# Nanobody substitutions against a KilA-N domain-containing protein

This site on a KilA-N domain-containing protein from Trichomonas vaginalis poses a problem of mixed chemistry. Aromatic and aliphatic side chains lie among acidic and basic ones across strands, helices and loops, so a binder has to cover nonpolar surface while accommodating the charges beside it. Every structure here is a prediction, and every binding outcome is inferred from those predictions without measurement.

Target sequence: MLDEIHRQEREEMENKLEAKDKSIQKRIPRSVPKGKEKNYKYMIYTEELENEEDRDMVMLHLVRRNNKSFYDLAKIYKSDRNWFYRENLPISMTPNEDVKQIVQDTLPQTHYDIKGCTILTFKEDLPLLKEKITEYFDNFKQAE

Starting nanobody: EVQLVESGGGLVQAGGSLRLSCVASGITVRFANLAWYRQPPGNERDWVATIVGDLIAYADSVKGRFTVSRDNAKNTLYLQMNSLEPEDTATYYCWDDNNEIWGQGTLVTVSS

Co-folded model of the target and the binder:
């Protein structure tokens, strides 16, 4: 669950990037402008499960965006369902596979189920997962 | 191997309706990040709609007219297109974001 401060930070950042991106598009021809190779964005958002039996569980959705805004996902992006967000990532990064590996390295097998772009896990495991995922993304930036 | 196969395109009069299908193999539609795009003749591909988990989003030009849905038992993604306009004429493509795979497309022609 995102807190209000994190949500507000994402809104400010997205607005600044949209304004900067629009300014760049006006000055640069429609060919591939330099600097766009690092507009890769990554979001993990939460989905509540329908069954009451599963209320202590949550589905994580792994969303990778290559050089596109989140206007199509604005409803989730601006909500407390936006659990983890990063942008300006290099196109060579494989965040979906790396996040899946982090889950497998962090939690016992009985605590998760990974299918496609989804991870089913327990809500109680989210703080530890967020810590490990955050460490991964922060260290990747440093290795640049 | 991931494959996406679109079908259901054809010729339709303005104001009419069509339902497009995207049958997937090698992935499970319920757990995938999928989208519909379209390419009008002589133009670039334009985003139409996105479906990720329980979330569905639409381009402004199609909101209220187009509806995305899934049939998980058939592993199929649908695009219901209503109130079609000549500007909706395009080849429609299904897209799998994670694997970066396009389908082969299905042509929709809307006549005046």
């Amino acid at each position: 669950m995102l807190d209000e401060i994190h949500r507000q930070e994402r809104e400010e950042m997205e607005n600044k990037l949209e304004a900067k991106d629009k300014s760049i598009q006006k000055r640069i021809p429609r060919s591939v402008p330099k600097g766009k190779e690092k507009n890769y964005k990554y979001m993990i958002y939460t989905e509540e499960l329908e069954n009451e039996e599963d209320r202590d569980m949550v589905m994580l959705h792994l969303v990778r965006r290559n050089n596109k805004s989140f206007y199509d996902l604005a409803k989730i992006y601006k909500s407390d369902r936006n659990w983890f967000y990063r942008e300006n990532l290099p196109i060579s990064m494989t965040p979906n596979e790396d996040v899946k590996q982090i889950v497998q390295d962090t939690l016992p097998q009985t605590h998760y189920d990974i299918k496609g772009c989804t991870i089913l896990t327990f809500k109680e495991d989210l703080p530890l997962l967020k810590e490990k995922i955050t460490e991964y993304f922060d260290n990747f930036k440093q290795a640049e | 191997e991931v494959q996406l196969v679109e079908s259901g395109g054809g010729l339709v009069q303005a104001g009419g309706s069509l339902r497009l299908s995207c049958v997937a193999s090698g992935i499970t539609v319920r757990f995938a990040n999928l989208a519909w795009y379209r390419q009008p003749p002589g133009n670039e591909r334009d985003w139409v709609a996105t479906i990720v988990g329980d979330l569905i989003a639409y381009a402004d030009s199609v909101k209220g007219r187009f509806t995305v849905s899934r049939d998980n038992a058939k592993n199929t993604l649908y695009l219901q297109m209503n109130s079609l306009e000549p500007e909706d004429t395009a080849t429609y493509y299904c897209w799998d974001d994670n694997n970066e795979i396009w389908g082969q497309g299905t042509l929709v022609t809307v006549s005046s």

Numbering is sequential along each chain and follows no antibody scheme. Residues belong to the nanobody unless identified as the target's. Each design is made from, and compared with, the best so far, called the baseline.

1. F31L changes a CDR1 residue that rests against target K115 and T118 and shares a backbone hydrogen bond with target C117. The design is predicted to bind much more weakly. Leucine keeps the packing partners, but its backbone bonds to target T118 instead, the nanobody shifts, and N33 trades its bond to the target L62 backbone for one to target R65. The aromatic ring probably helps hold CDR1 in register.

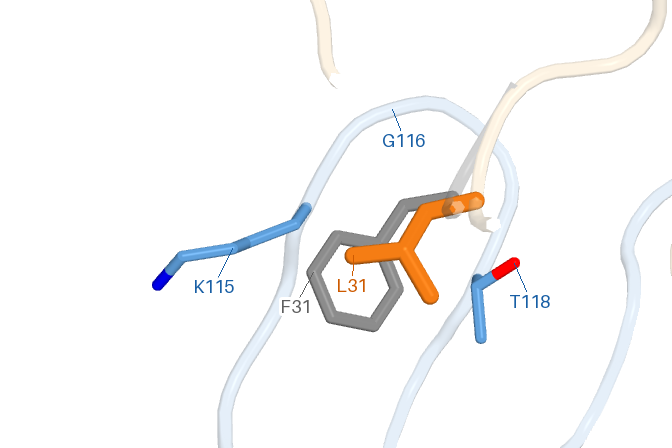
F31L beside target K115, G116 and T118, with the old side chain gray, the new one orange and target residues blue. Dashes in these pictures mark polar contacts in a single prediction; only those that persist from model to model count as bonds in the text.

2. N33D/V52L/D54R/N98D spans all three CDRs. N33 bonds to the target L62 backbone, V52 contacts target Y45, D54 pairs with target R81 near target E47, and N98 bonds to target N96. This combination is predicted to bind more weakly. In a shifted pose, salt bridges join D33 to target R65, R54 to target E47 and E50, and D98 to target K100. They may not repay the lost bonds to target L62 and R81, though no substitution can be singled out.

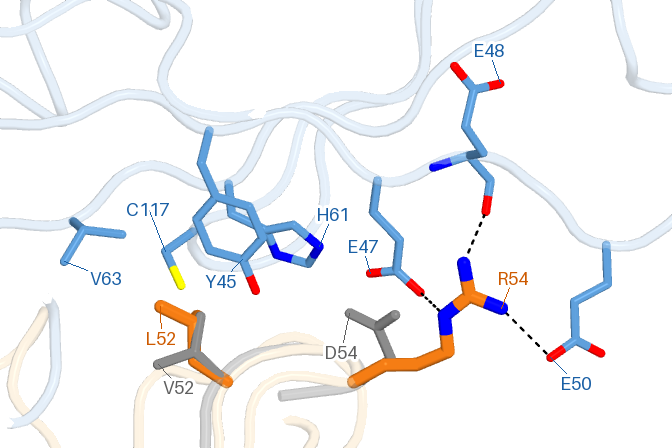
D54R and V52L near target Y45, E47, E50 and V63, with the old binder laid onto the new pose.

3. V52L alone lengthens a CDR2 residue that lies against target Y45 and bonds to it through the backbone. The nanobody is predicted to bind about as tightly as before, and the baseline stands. Leucine keeps the bond but leans on target V63 and R65, while L55 leaves target L73, apparently an even exchange.

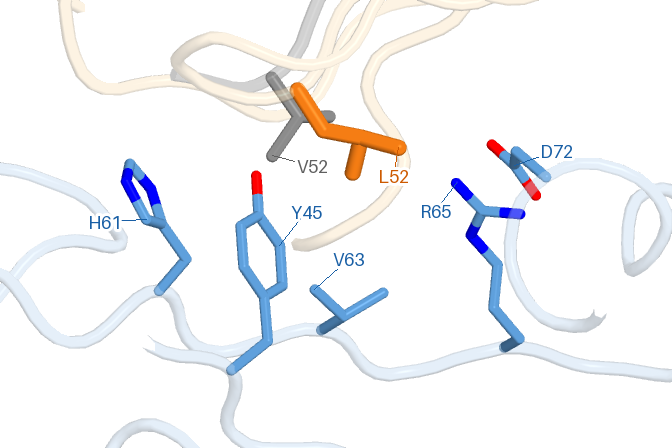
V52L among target Y45, H61, V63 and R65.

4. L55I moves the branch point of a CDR2 side chain that touches the target's helical L73 and I76. The result is predicted to bind more tightly and becomes the baseline. Isoleucine retains both contacts and adds target Y45, probably fitting the nonpolar surface between helix and strand more fully.

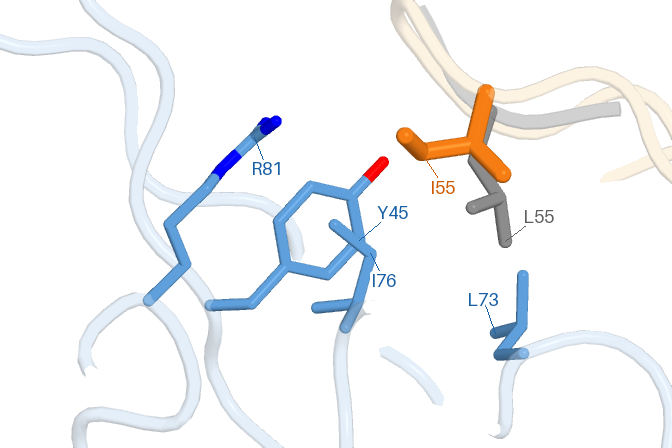
L55I with target Y45, L73 and I76.

5. D54P removes the CDR2 carboxylate that pairs with target R81 but lies close to the like charge of target E47. This design is predicted to bind more weakly. Proline touches both without a salt bridge, and as the nanobody moves, R30 pairs with target E47 while contacts with target K68, D72 and L73 disappear. Either the missing charge or proline's constrained backbone could be responsible.

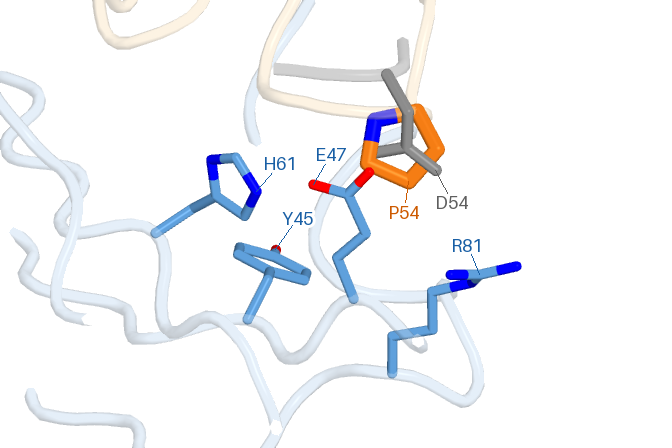
D54P beside target E47 and R81.

6. N33I/L34M/V52L/D54R alters CDR1 and CDR2. N33 bonds to the target L62 backbone, L34 has no consistent contact, V52 meets target Y45, and D54 pairs with target R81. The variant is predicted to bind much more weakly and cannot be placed reliably on the target. Losing two polar anchors is a plausible cause, but there are no dependable contacts to confirm it.

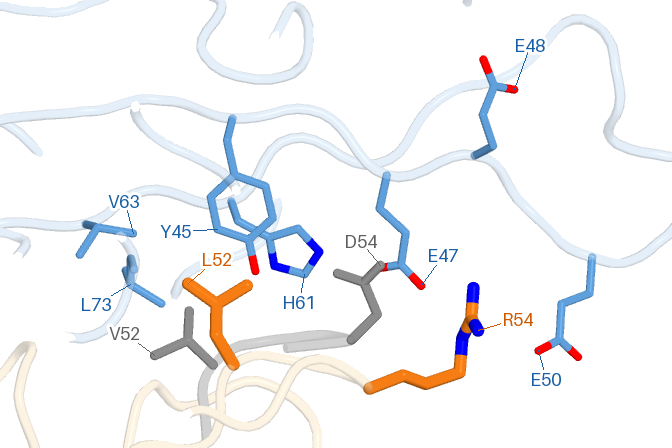
D54R and V52L laid onto the earlier design's pose, near target Y45, E47, E50 and V63.

7. F31Y/V52I/I55W/N99S changes F31, against target K115 and T118; V52, against target Y45; I55, against target Y45, L73 and I76; and N99, a CDR3 residue without a steady partner. The design is predicted to bind more tightly, and all four substitutions enter the baseline. Y31 preserves the old contacts, I52 adds target H61 and V63, W55 exchanges target L73 for target K75, and S99 remains unengaged. W95 also settles against target R65 and S69. Broader packing probably explains the gain, although the individual contributions cannot be separated.

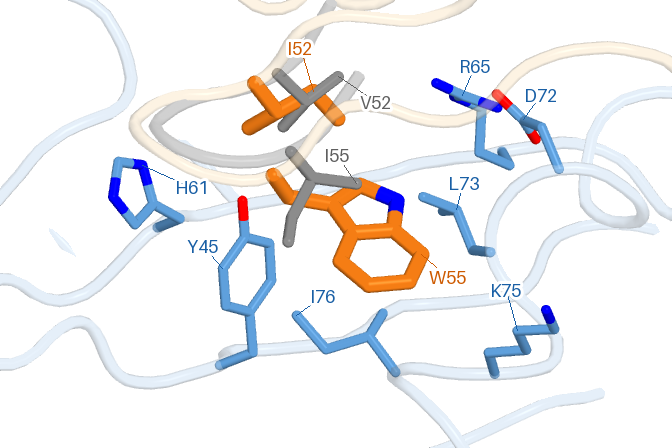
I55W and V52I among target Y45, H61, K75 and I76.

8. T28I/Y31F/D54T/W55L involves T28, a CDR1 residue with no regular contact; Y31, on target K115 and T118; D54, paired with target R81; and W55, on target Y45, K75 and I76. This version is predicted to bind more weakly. I28 stays unengaged and F31 matches tyrosine's contacts, but T54 offers target R81 only a hydrogen bond, L55 misses target K75, and I52 loses its bond to target Y45. These CDR2 losses may outweigh a new salt bridge between D60 and target K75.

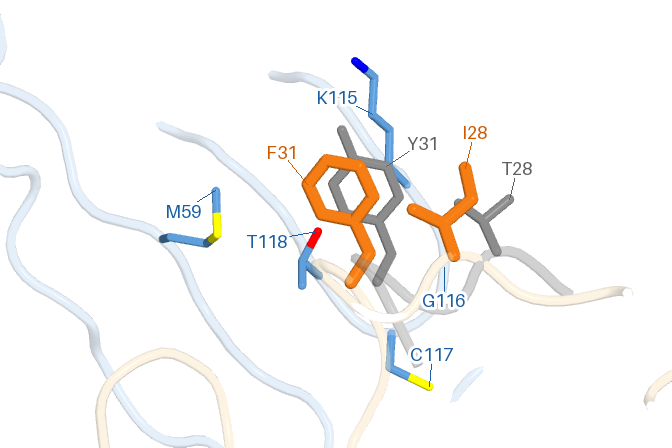
Y31F and T28I with target K115, C117 and T118.

9. Y31R/G53H/D54E/D97T replaces the ring on target K115 and T118, a CDR2 glycine that grazes target Y45, E47 and H61, and the aspartates paired with target R81 and R65. The nanobody is predicted to bind far more weakly, with no dependable placement. Loss of the ring, crowding at position 53 and disturbed salt bridges are all possible causes.

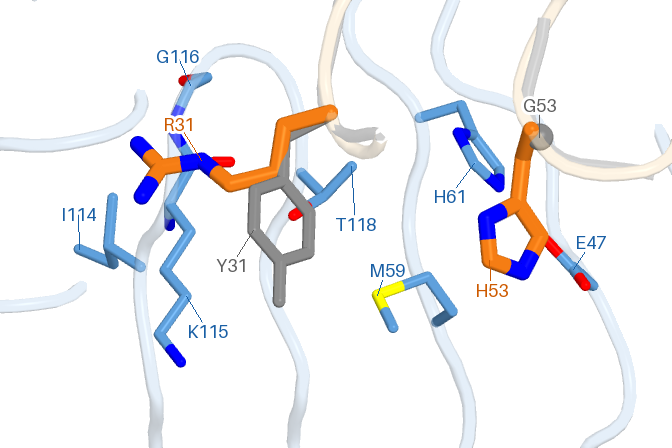
Y31R and G53H laid onto the earlier design's pose, near target E47, H61, K115 and T118.

10. T50D/I52V/A57V/D97A affects CDR2 and CDR3. T50 hydrogen-bonds to target D72, which A57 only brushes; I52 lies on target Y45, H61 and V63; and D97 pairs with target R65. The combination is predicted to bind more weakly. The pose moves, D50 takes over the salt bridge to target R65, and V57 meets target K75, while V52 loses target V63 and the backbone bond to target Y45. The relocated salt bridge seems insufficient to offset the losses.

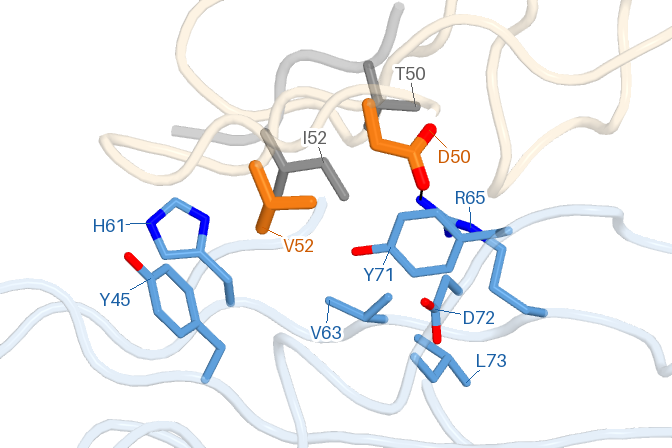
I52V and T50D among target Y45, V63, R65 and D72.

11. Y31G/L34M/D54R/W55I changes the ring against target K115 and T118, the unengaged L34, the partner of target R81, and the indole on target Y45, K75 and I76. This design is predicted to bind much more weakly, and its orientation is uncertain. Isoleucine served at position 55 in an earlier baseline, so suspicion falls more on the missing CDR1 ring and the reversed charge, though neither is isolated.

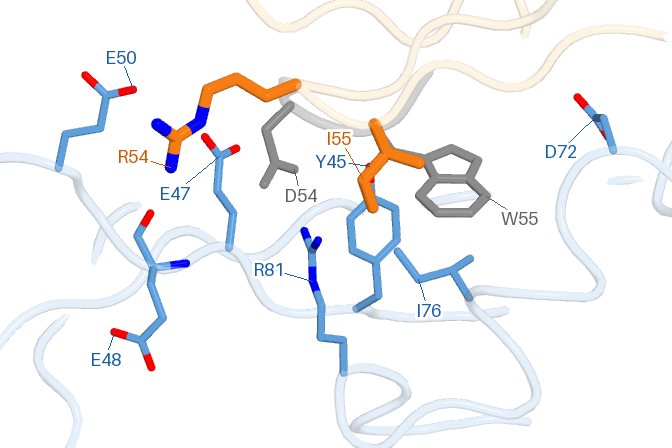
D54R and W55I laid onto the earlier design's pose, near target Y45, E47, I76 and R81.

12. N33Y/I52A/G53Q/W55V replaces the asparagine bonded to the target L62 backbone and three residues around target Y45: I52 and W55, which press against it, and G53, which skims it. The result is predicted to bind far more weakly. No reliable complex emerges, perhaps because bulk is added at two close approaches while two packing side chains shrink.

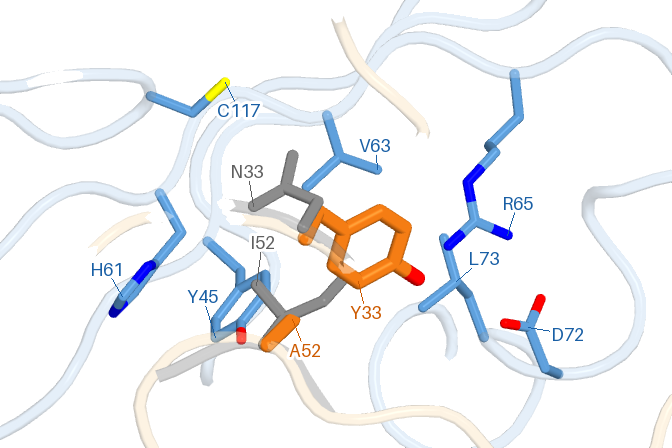
N33Y and I52A laid onto the earlier design's pose, near target Y45, H61, V63 and C117.

13. D54W puts an indole in place of the carboxylate beside target E47 and R81. The variant is predicted to bind more weakly. In a shifted pose, tryptophan lies against target E47 and E50 and makes a backbone hydrogen bond to the former, but the salt bridge is gone. As with proline, this suggests that pairing with target R81 is worth more than relieving repulsion from target E47.

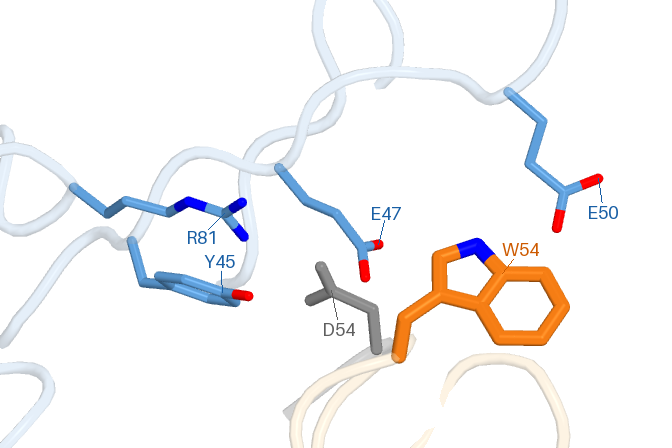
D54W beside target E47, E50 and R81.

14. D97G removes the CDR3 side chain that lies along target R65 and forms a salt bridge with it. With this one substitution, the nanobody is predicted to bind much more weakly. Glycine makes no lasting contact, the pose changes, and N33 bonds to target R65 while leaving target C117. The aspartate appears to be an anchor, although glycine's flexibility may add to the cost.

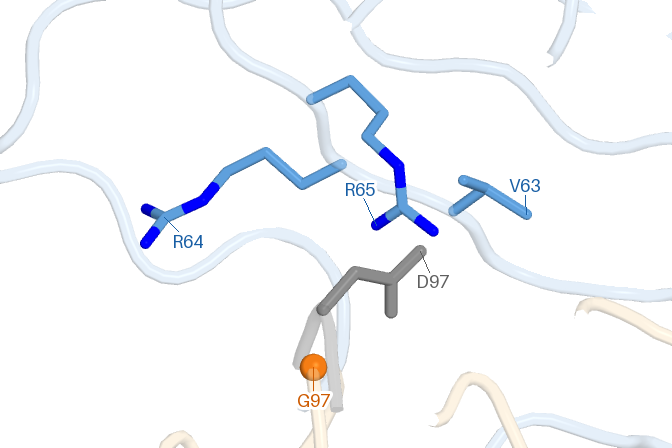
D97G with target V63, R64 and R65.

15. I52F introduces a ring where isoleucine contacts target Y45, H61 and V63. The design is predicted to bind far more weakly and has no trustworthy pose. Since valine, leucine and isoleucine can all be accommodated here, phenylalanine is probably too large or too rigid for the space.

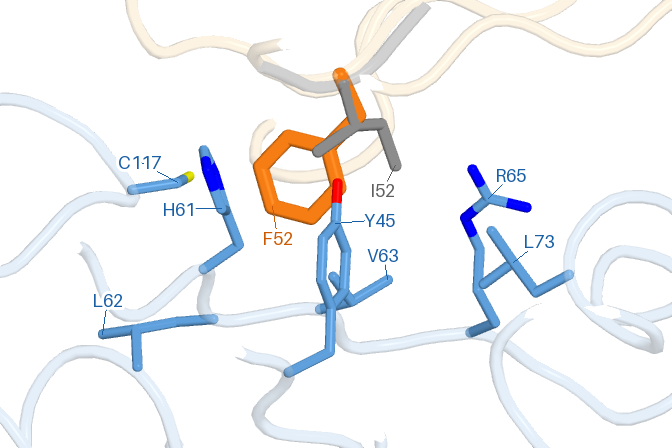
I52F laid onto the earlier design's pose, among target Y45, H61 and V63.

16. N33Y/I52R/D54G/D97E changes the residues that respectively bond to target L62, cover target Y45, H61 and V63, pair with target R81, and pair with target R65. This set is predicted to bind much more weakly, leaving the new contacts unresolved. A long, charged arginine probably suits position 52 poorly, but the other substitutions may contribute too.

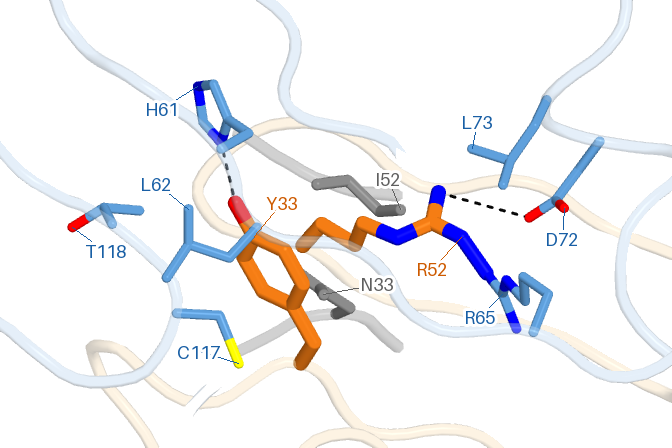
I52R and N33Y with target H61, L62, R65 and C117.

17. Y31W enlarges the ring on target K115 and T118, at the position whose backbone bonds to target C117. The variant is predicted to bind about as tightly as the baseline, so tyrosine stays. Tryptophan preserves all three contacts, suggesting that this position accepts different aromatic rings without rewarding extra size.

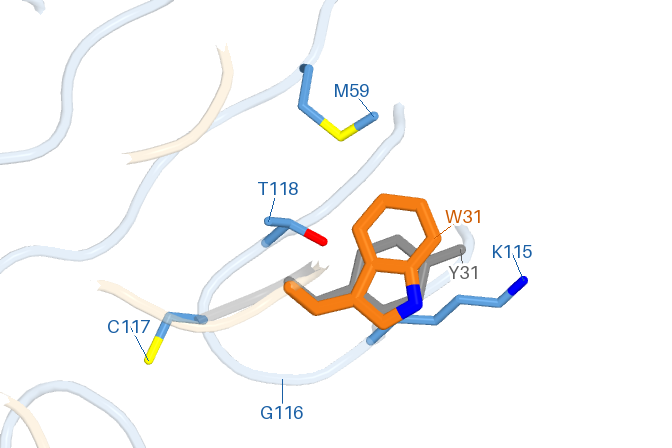
Y31W beside target K115, C117 and T118.

The best overall is design 7, which carries F31Y/V52I/L55W/N99S relative to the starting nanobody and is predicted to bind much more tightly than it.

Final sequence: EVQLVESGGGLVQAGGSLRLSCVASGITVRYANLAWYRQPPGNERDWVATIIGDWIAYADSVKGRFTVSRDNAKNTLYLQMNSLEPEDTATYYCWDDNSEIWGQGTLVTVSS

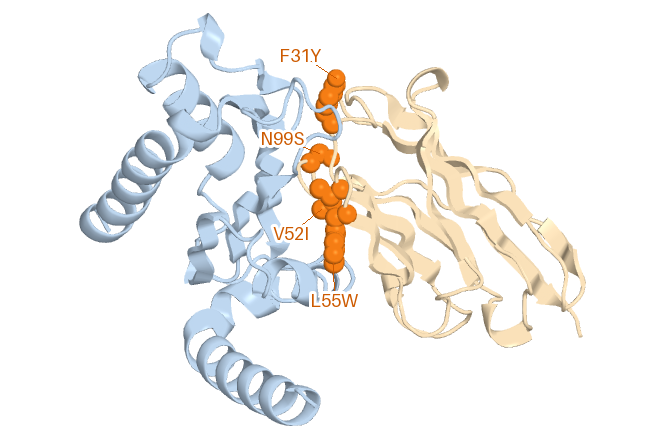
The final complex, with the target pale blue, the nanobody pale orange and side chains that differ from the start as orange spheres.

The predictions favor fitted hydrophobic packing surrounded by specific polar contacts. Position 31 does best with an aromatic ring against target K115 and T118. Position 52 suits a branched aliphatic side chain near target Y45, H61 and V63. Position 55 favors a hydrophobic residue spanning target Y45 and I76, with isoleucine helping on its own and tryptophan belonging to the best combination.

Among the polar contacts, the predictions favor keeping D54 opposite target R81 and especially D97 opposite target R65. The best design also retains hydrogen bonds from N33 to the target L62 backbone, T50 to target D72 and N98 to target N96, although none of these positions is varied alone. The changes to avoid are removing the ring at 31, introducing one at 52, and giving up either aspartate, even in exchange for new contacts nearby.